Side-chain replacements in a minibinder against FliS

The target is the flagellar secretion chaperone FliS from Mesoaciditogaceae.

Target sequence: MDQYIESSILTASPEKLVEMLYDKALELVKIAISNIDDNVKSNSALLRAEDIILYLNAILDIEKGGNIAKTLRELYDFVYRQLVAGNVSKDVKKLEVARDIIQEMLNTWKDAEKKAAKKPQQNKINFGVSV

Starting binder sequence: MSEYEKLANKLINIVRKNKDDDDDDDIEEVIEFLEEFLEKVKNNKIYYRLMKIIVKIAESGDVKTAISAFRDIYEEIKK

The two are predicted to dock like this:
Amino acid sequence: MDQYIESSILTASPEKLVEMLYDKALELVKIAISNIDDNVKSNSALLRAEDIILYLNAILDIEKGGNIAKTLRELYDFVYRQLVAGNVSKDVKKLEVARDIIQEMLNTWKDAEKKAAKKPQQNKINFGVSV
Amino acid sequence: MSEYEKLANKLINIVRKNKDDDDDDDIEEVIEFLEEFLEKVKNNKIYYRLMKIIVKIAESGDVKTAISAFRDIYEEIKK
């Protein structure tokens, strides 16, 4: 499974790569919530999710994405802070907020991909991804 | 009341409730931005979803991040 996902990342478009990273981060946060009483398992999953959020933040290109990229940076920073704080205190509420936001980011990204495919130039929201 | 108006009202109420460290001009400015946002982005699913995220951040207690994120979206729509 992980080896297949890694192979798909290597051949995926930048837009598909971001979608796959959202999917993986969401999966990891769900694993951590479901296993909150297992410190080793929840910590391992959350550290991986945090790394994904840091990577998503790092590939933002503010010059290309403008104000939408700035918005995404603030959202990623908030999600990262929720994951770290939720992990330290084992606070399921903070993790659930992060999960819900990651889910909505994934939904937003999928909608943006659909609009880009239909009207590649004029109505495309530029998320400023540099991969 | 549209879903956009419901989200805007939620953010307005949270901002008003948490005005201890903000002055009244910042609160009024946020309200103006939300009203203009609603007029310009009717039926735009992407902005609706971003607004849902911002409201959830505000509901979690981080009102400053929510206002900052919304201001950036507003500046994008304004241009």

Every structure and binding outcome described here is a computed prediction, not a measurement.

Step 1. The binder's loop residue N44 grazes the target's K115, while K52 in helix 3 forms a salt bridge with the target's E104. Should N44E and K52N be made, predicted recognition of the target deteriorates sharply. The variant finds no reliable placement. Losing the charge that pairs with E104 is a plausible cause, though N44E may contribute.

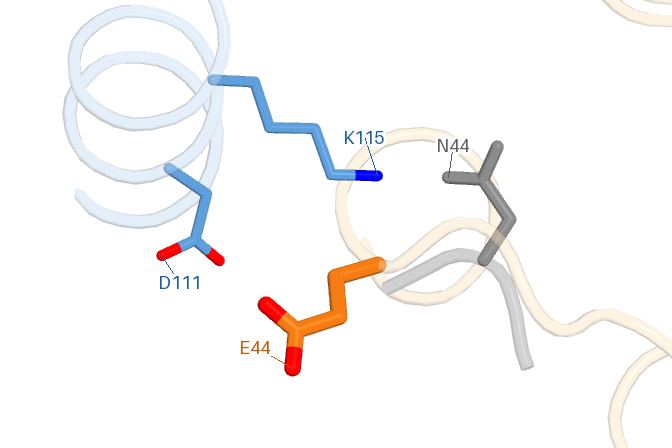
N44E, overlaid on the earlier design's pose near target D111 and K115, with the old side chain gray, the new one orange and target residues blue. These views use one predicted model apiece and draw its polar contacts as dashes; the text counts only contacts that most of the models share.

Step 2. R49 in helix 3 lies against the target's E104, N107 and T108, with salt bridges to E104 and D111. Loop residue D62 touches target F78 and pairs with R81. Carrying R49H and D62Y, the binder is predicted to be much weaker. H49 substitutes hydrogen bonds for its salt bridges, and Y62 keeps only F78. The binder's T65 also loses its hydrogen bond to R81, so releasing that arginine may be costly.

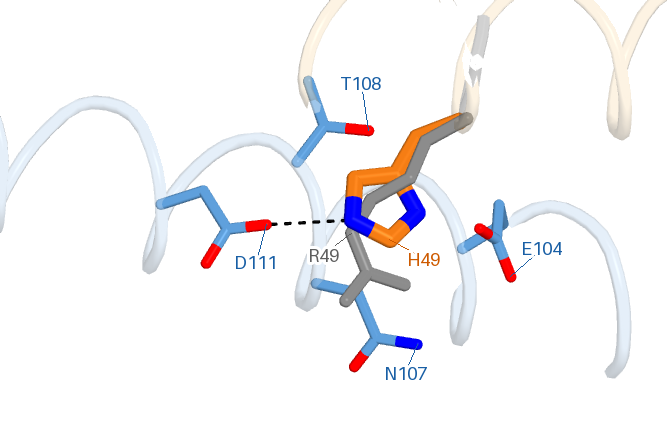
R49H beside target E104, N107, T108 and D111.

Step 3. K45R and K56R alter helix 3, where K45 touches the target's D111 and K56 touches I101 and pairs with D100. I73V shortens a helix 4 residue resting on target T71. Swapping in all three leaves predicted binding about equal, and none is kept. R45 gains a salt bridge to D111, R56 retains D100 and reaches V97, and V73 still meets T71. These conservative replacements probably preserve the chemistry that matters.

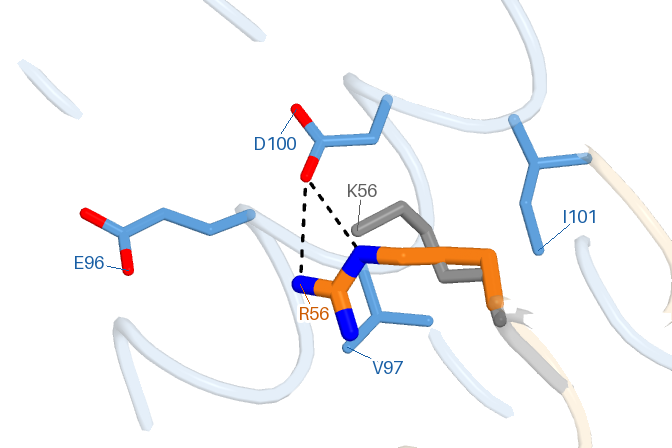
K56R with target E96, V97, D100 and I101.

Step 4. In helix 3, the binder's L50 contacts target T108 and I57 contacts target F78. Consider L50A with I57L, a pair predicted to worsen binding greatly. No dependable complex emerges. Alanine removes hydrophobic bulk and leucine branches differently from isoleucine, so either could spoil a close fit.

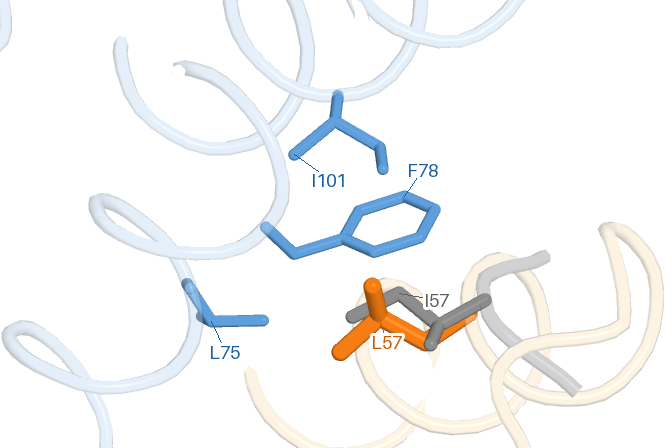
I57L near target L75, F78 and I101.

Step 5. L38K changes a helix 2 residue with no lasting target contact, and Y47H changes a helix 3 residue lying against the target's I125. Predicted affinity increases, and this variant becomes the best design so far. Neither new side chain holds on to the target, while the binder's I73 trades side-chain contact with target T71 for a backbone hydrogen bond. The contacts do not clearly explain the gain.

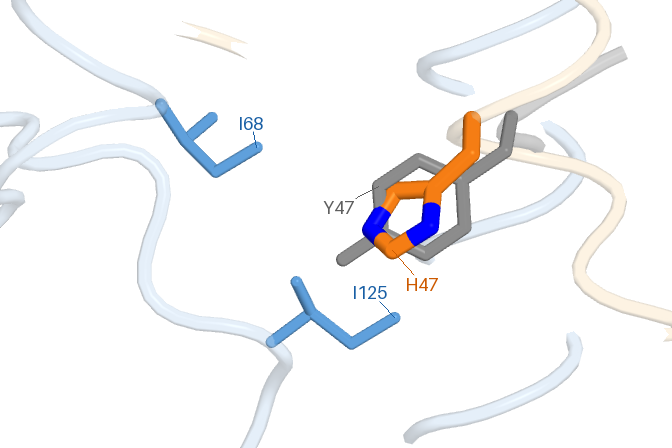
Y47H with target I68 and I125.

Step 6. K56L, D62K and D72E alter three charged binder residues. K56 pairs with target D100, D62 pairs with R81, and D72 in helix 4 rests on K70 and T71, close to the like charge of E74. The variant is predicted to be a far worse binder than the best design so far, with no settled position on the target. A likely reason is that both salt bridges are removed and a positive charge now faces R81.

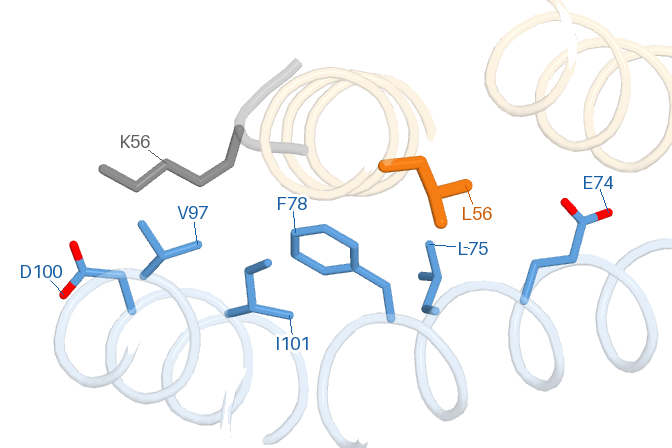
K56L, overlaid on the earlier design's pose, with target E74, L75, F78, V97, D100 and I101.

Step 7. The binder's K45 touches target D111, and A69 in helix 4 sits against target E74, with a backbone hydrogen bond to it. Should K45R and A69N be made, predicted recognition falls steeply. The model cannot place the binder with confidence. K45R was tolerated among the replacements of step 3, so suspicion falls on asparagine crowding a space suited to alanine.

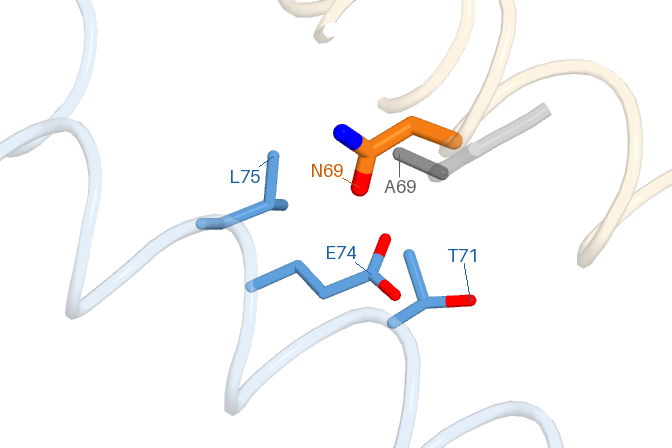
A69N beside target T71, E74 and L75.

Step 8. K45R, at the contact with target D111, now accompanies S60T and E75D. S60 in helix 3 only brushes the target's F78 and V97, and E75 in helix 4 brushes N67. Carrying these, the binder is expected to be much weaker, and its placement becomes uncertain. Such light contacts explain little, although threonine and aspartate are both relatively poor helix formers.

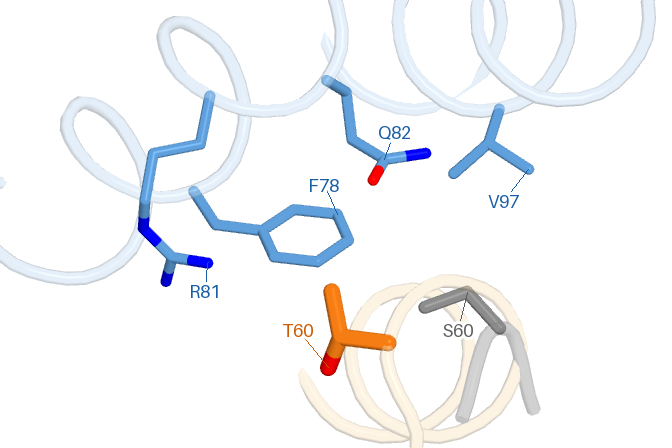
S60T, overlaid on the earlier design's pose, with target F78, R81, Q82 and V97.

Step 9. S60R enlarges the serine near target F78 and V97, and E76L changes a helix 4 glutamate resting on target I68. Swapping in both leaves a far weaker binder in the prediction, without a trustworthy bound arrangement. Together with step 8, this suggests little room at position 60, but neither step isolates it.

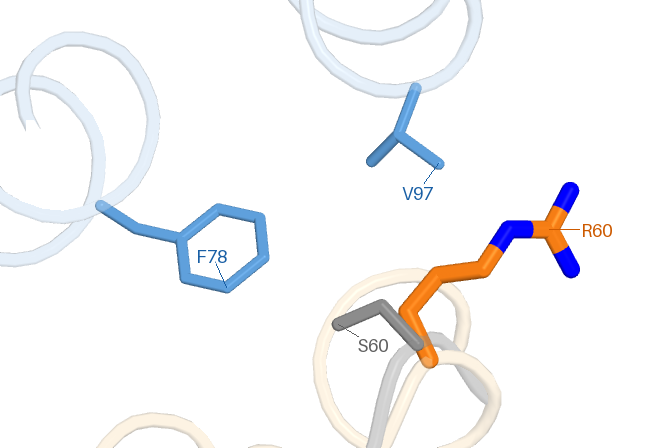
S60R near target F78 and V97.

Step 10. The binder's K52 and K56, a turn apart on helix 3, form salt bridges with the target's E104 and D100. Consider K52P with K56L, which is predicted to weaken binding severely. No convincing complex forms. Both charge pairs are forfeited, and proline, lacking a backbone amide hydrogen, probably disrupts the helix too.

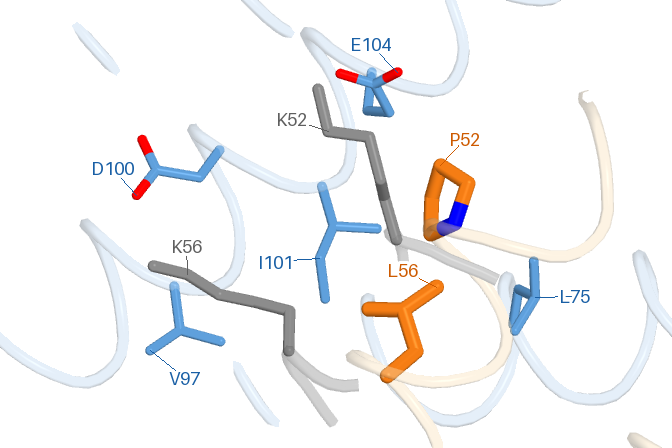
K56L and K52P, overlaid on the earlier design's pose, with target L75, V97, D100, I101 and E104.

Step 11. The replacements are T65L, R71K and K79Q. In helix 4, T65 hydrogen-bonds to the target's R81 and R71 has no stable target contact, while terminal K79 grazes target N67. Computed affinity drops far below that of the best design so far. L65 lies against target E74 and F78 but cannot supply the hydrogen bond, and the binder's D72 leaves target K70 and T71. The bulkier residue may be displacing helix 4.

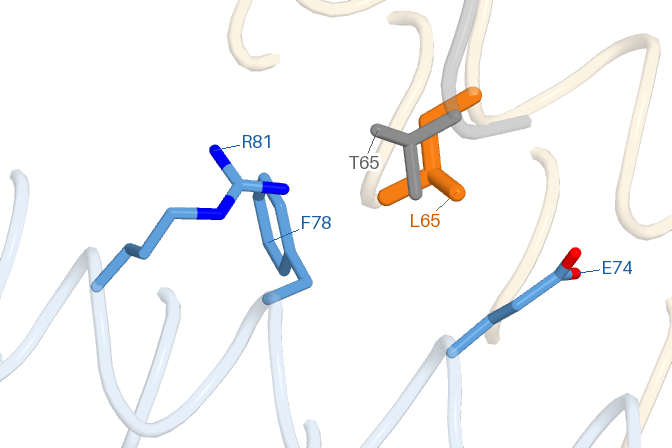
T65L with target E74, F78 and R81.

Step 12. In the best design so far, L50 lightly touches the target's I68, L72 and L75, and D72 rests on target K70 and T71 near E74. The L50M and D72Q variant is predicted to bind about as well, and is not adopted. M50 settles against target I68, T71 and L72, while Q72 keeps its neighbors and sheds the negative charge. Closer contact evidently need not bring a predicted gain.

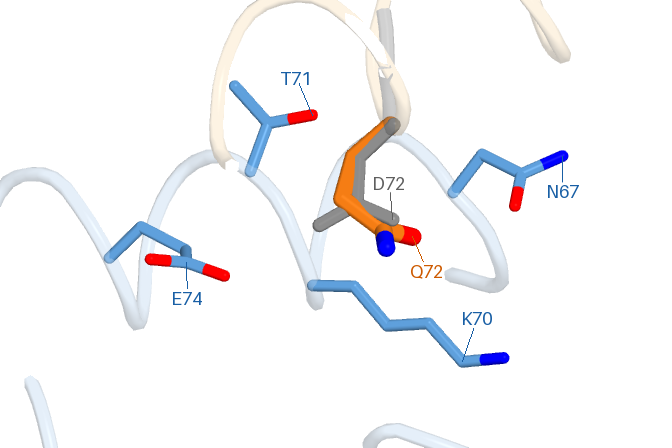
D72Q beside target N67, K70, T71 and E74.

Step 13. R49H changes the arginine paired with target E104 and D111, and T65F changes the threonine bonded to target R81. Should both be made, modelled recognition deteriorates greatly. H49 again makes hydrogen bonds, and F65 meets target E74, L75 and F78. Along helix 4, S68 loses its hydrogen bond to target E74 and D72 loses target K70 and T71. The resemblance to step 11 suggests that bulk at position 65 unseats this helix.

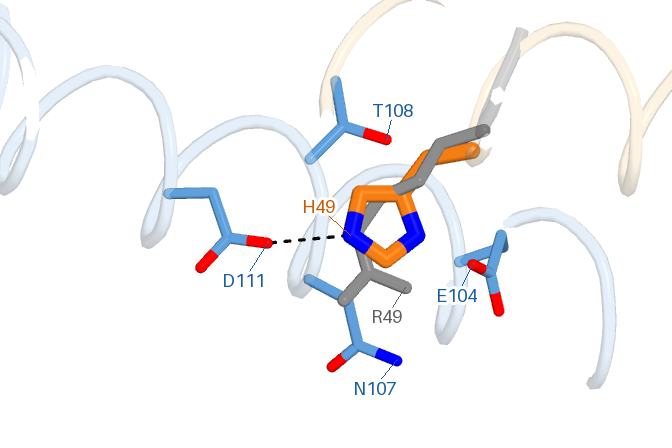
R49H with target E104, N107, T108 and D111.

Step 14. I46 in helix 3 contacts the target's T108, D111, A112 and F127, while A69 sits against target E74. Carrying I46L and A69L, the binder is predicted to be much weaker. L46 only skims T108, and L69 spreads across target T71, E74 and L75. The binder's T65 loses its bond to target R81, and I53 loses target M105. As in step 7, a larger residue at 69 may wedge the surfaces apart.

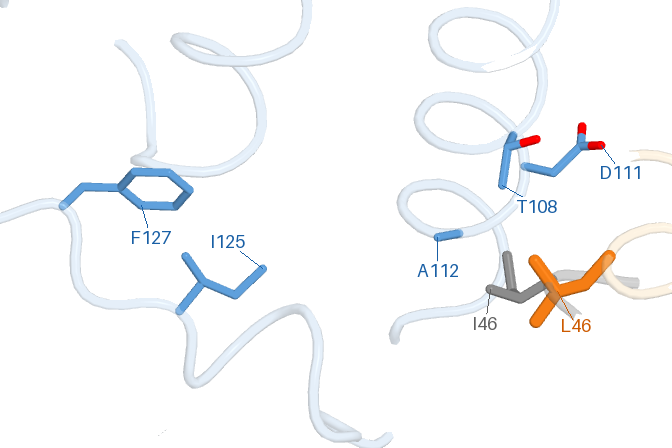
I46L near target T108, D111, A112, I125 and F127.

Step 15. F33L changes a helix 2 residue with no lasting target contact. It comes with I46L, beside target T108, D111, A112 and F127, and D72L, beside target K70, T71 and E74. Swapping in these three leaves a stronger predicted binder, now the best design so far. L33 stays off the target, L46 moves to target I68, and L72 keeps K70 and T71. Leucine may help by offering a nonpolar surface without repelling E74, though charge removal brought no gain in step 12 and no replacement is isolated. The presence of I46L here points to A69L as the likelier problem in step 14.

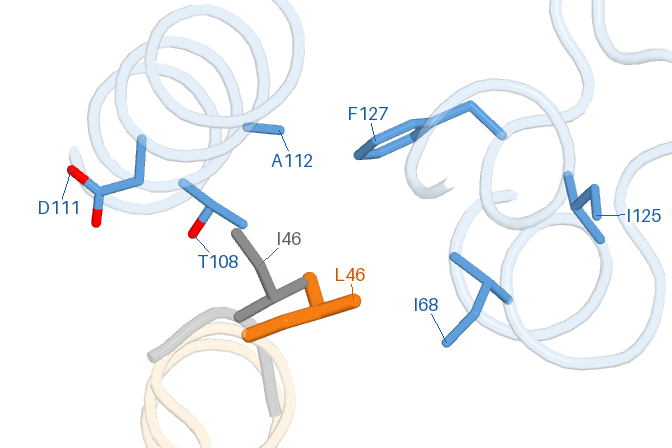
I46L with target I68, T108, D111, A112, I125 and F127.

Step 16. The binder's R49 pairs with target E104 and D111, R71 makes no stable target contact, and I73 rests on target T71. Consider R49N, R71K and I73L, which together leave predicted binding about unchanged and are not kept. N49 touches target T108 and hydrogen-bonds to D111, and L73 makes a backbone hydrogen bond with T71. The salt bridges at 49 appear dispensable here, so their loss alone is a poor explanation for steps 2 and 13.

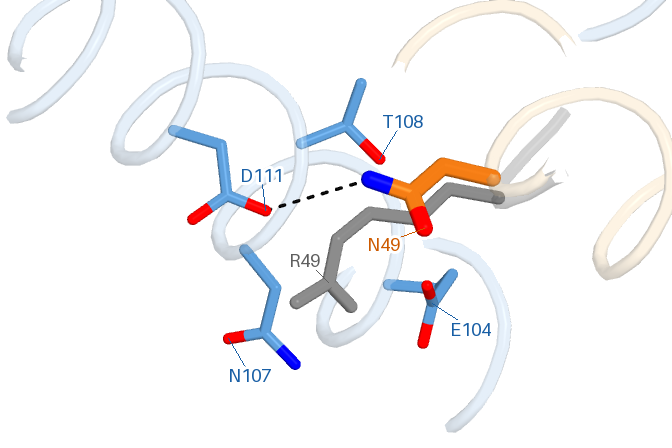
R49N beside target E104, N107, T108 and D111.

Step 17. R49N, at the salt bridges to target E104 and D111, and R71K, away from the contacts, now accompany S68A. S68 in helix 4 hydrogen-bonds to target E74. Computed affinity roughly matches the best design so far, which stays in place. N49 again bonds to D111, while A68 scarcely reaches E74, suggesting that the serine's hydrogen bond is optional.

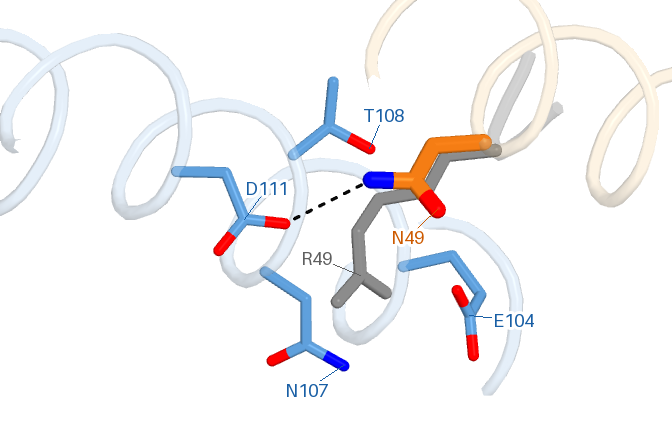
R49N near target E104, N107, T108 and D111.

Step 18. N9E changes a helix 1 residue with no steady hold on the target, and R49N again replaces the partner of target E104 and D111. The variant is predicted to be about as good a binder, and is set aside. E9 remains clear of the target, and N49 repeats its contacts with T108 and D111. This is the cleanest sign that a small neutral amide can serve at 49.

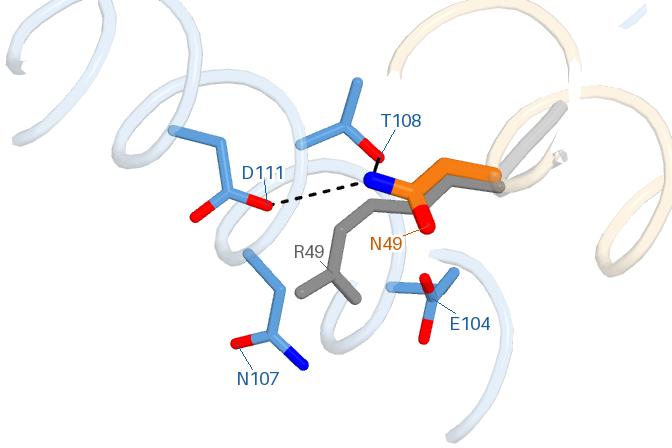
R49N with target E104, N107, T108 and D111.

Step 19. The binder's I57 lies against target F78, and K79 brushes target N67. Should I57Q and K79Y be made, predicted recognition deteriorates markedly. The variant has no reliable bound position and is dropped. Glutamine is probably a poor partner for the aromatic ring, and with step 4 this hints that isoleucine's shape matters too, though both steps include another replacement.

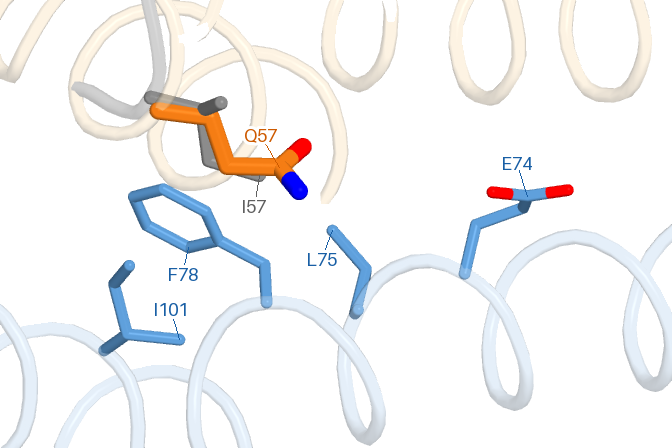
I57Q near target E74, L75, F78 and I101.

The best design overall comes from step 15 and carries F33L, L38K, I46L, Y47H and D72L. It is predicted to bind far better than the starting design, with a confidently modelled interface.

Final binder sequence: MSEYEKLANKLINIVRKNKDDDDDDDIEEVIELLEEFKEKVKNNKLHYRLMKIIVKIAESGDVKTAISAFRLIYEEIKK

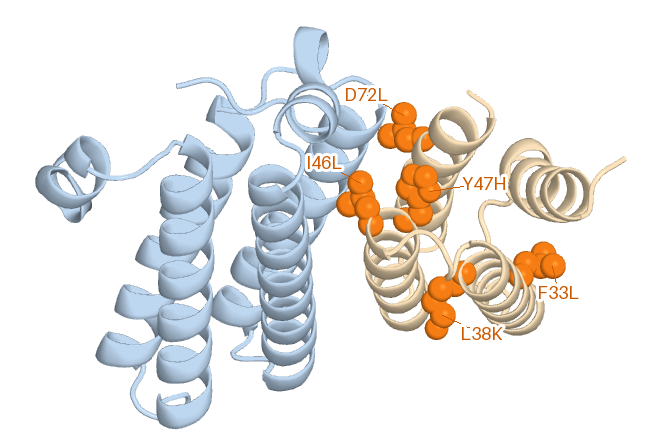
The whole final complex, with the target pale blue, the binder pale orange and the side chains that differ from the start as orange spheres.

For this target, the predictions favor a hydrophobic center on binder helix 3, with I53 against the target's L75 and I101 and I57 against F78. Around it they favor complementary charges: binder K52 for target E104, lysine or arginine at 56 for D100, and D62 with the hydroxyl of T65 for R81. Binder position 49, facing target T108 and D111, accepts arginine or asparagine. Leucines at binder 46 and 72 fit against target I68 and against K70 and T71, respectively, while binder I73 and E76 extend the contact over target T71, N67 and I68.

Because replacements always come in groups, the cautions are inferences. The predictions favor keeping binder positions 60, 65 and 69 small, retaining isoleucine at 57, and avoiding proline in helix 3, histidine at 49 and the loss of charge pairs at 52, 56 and 62.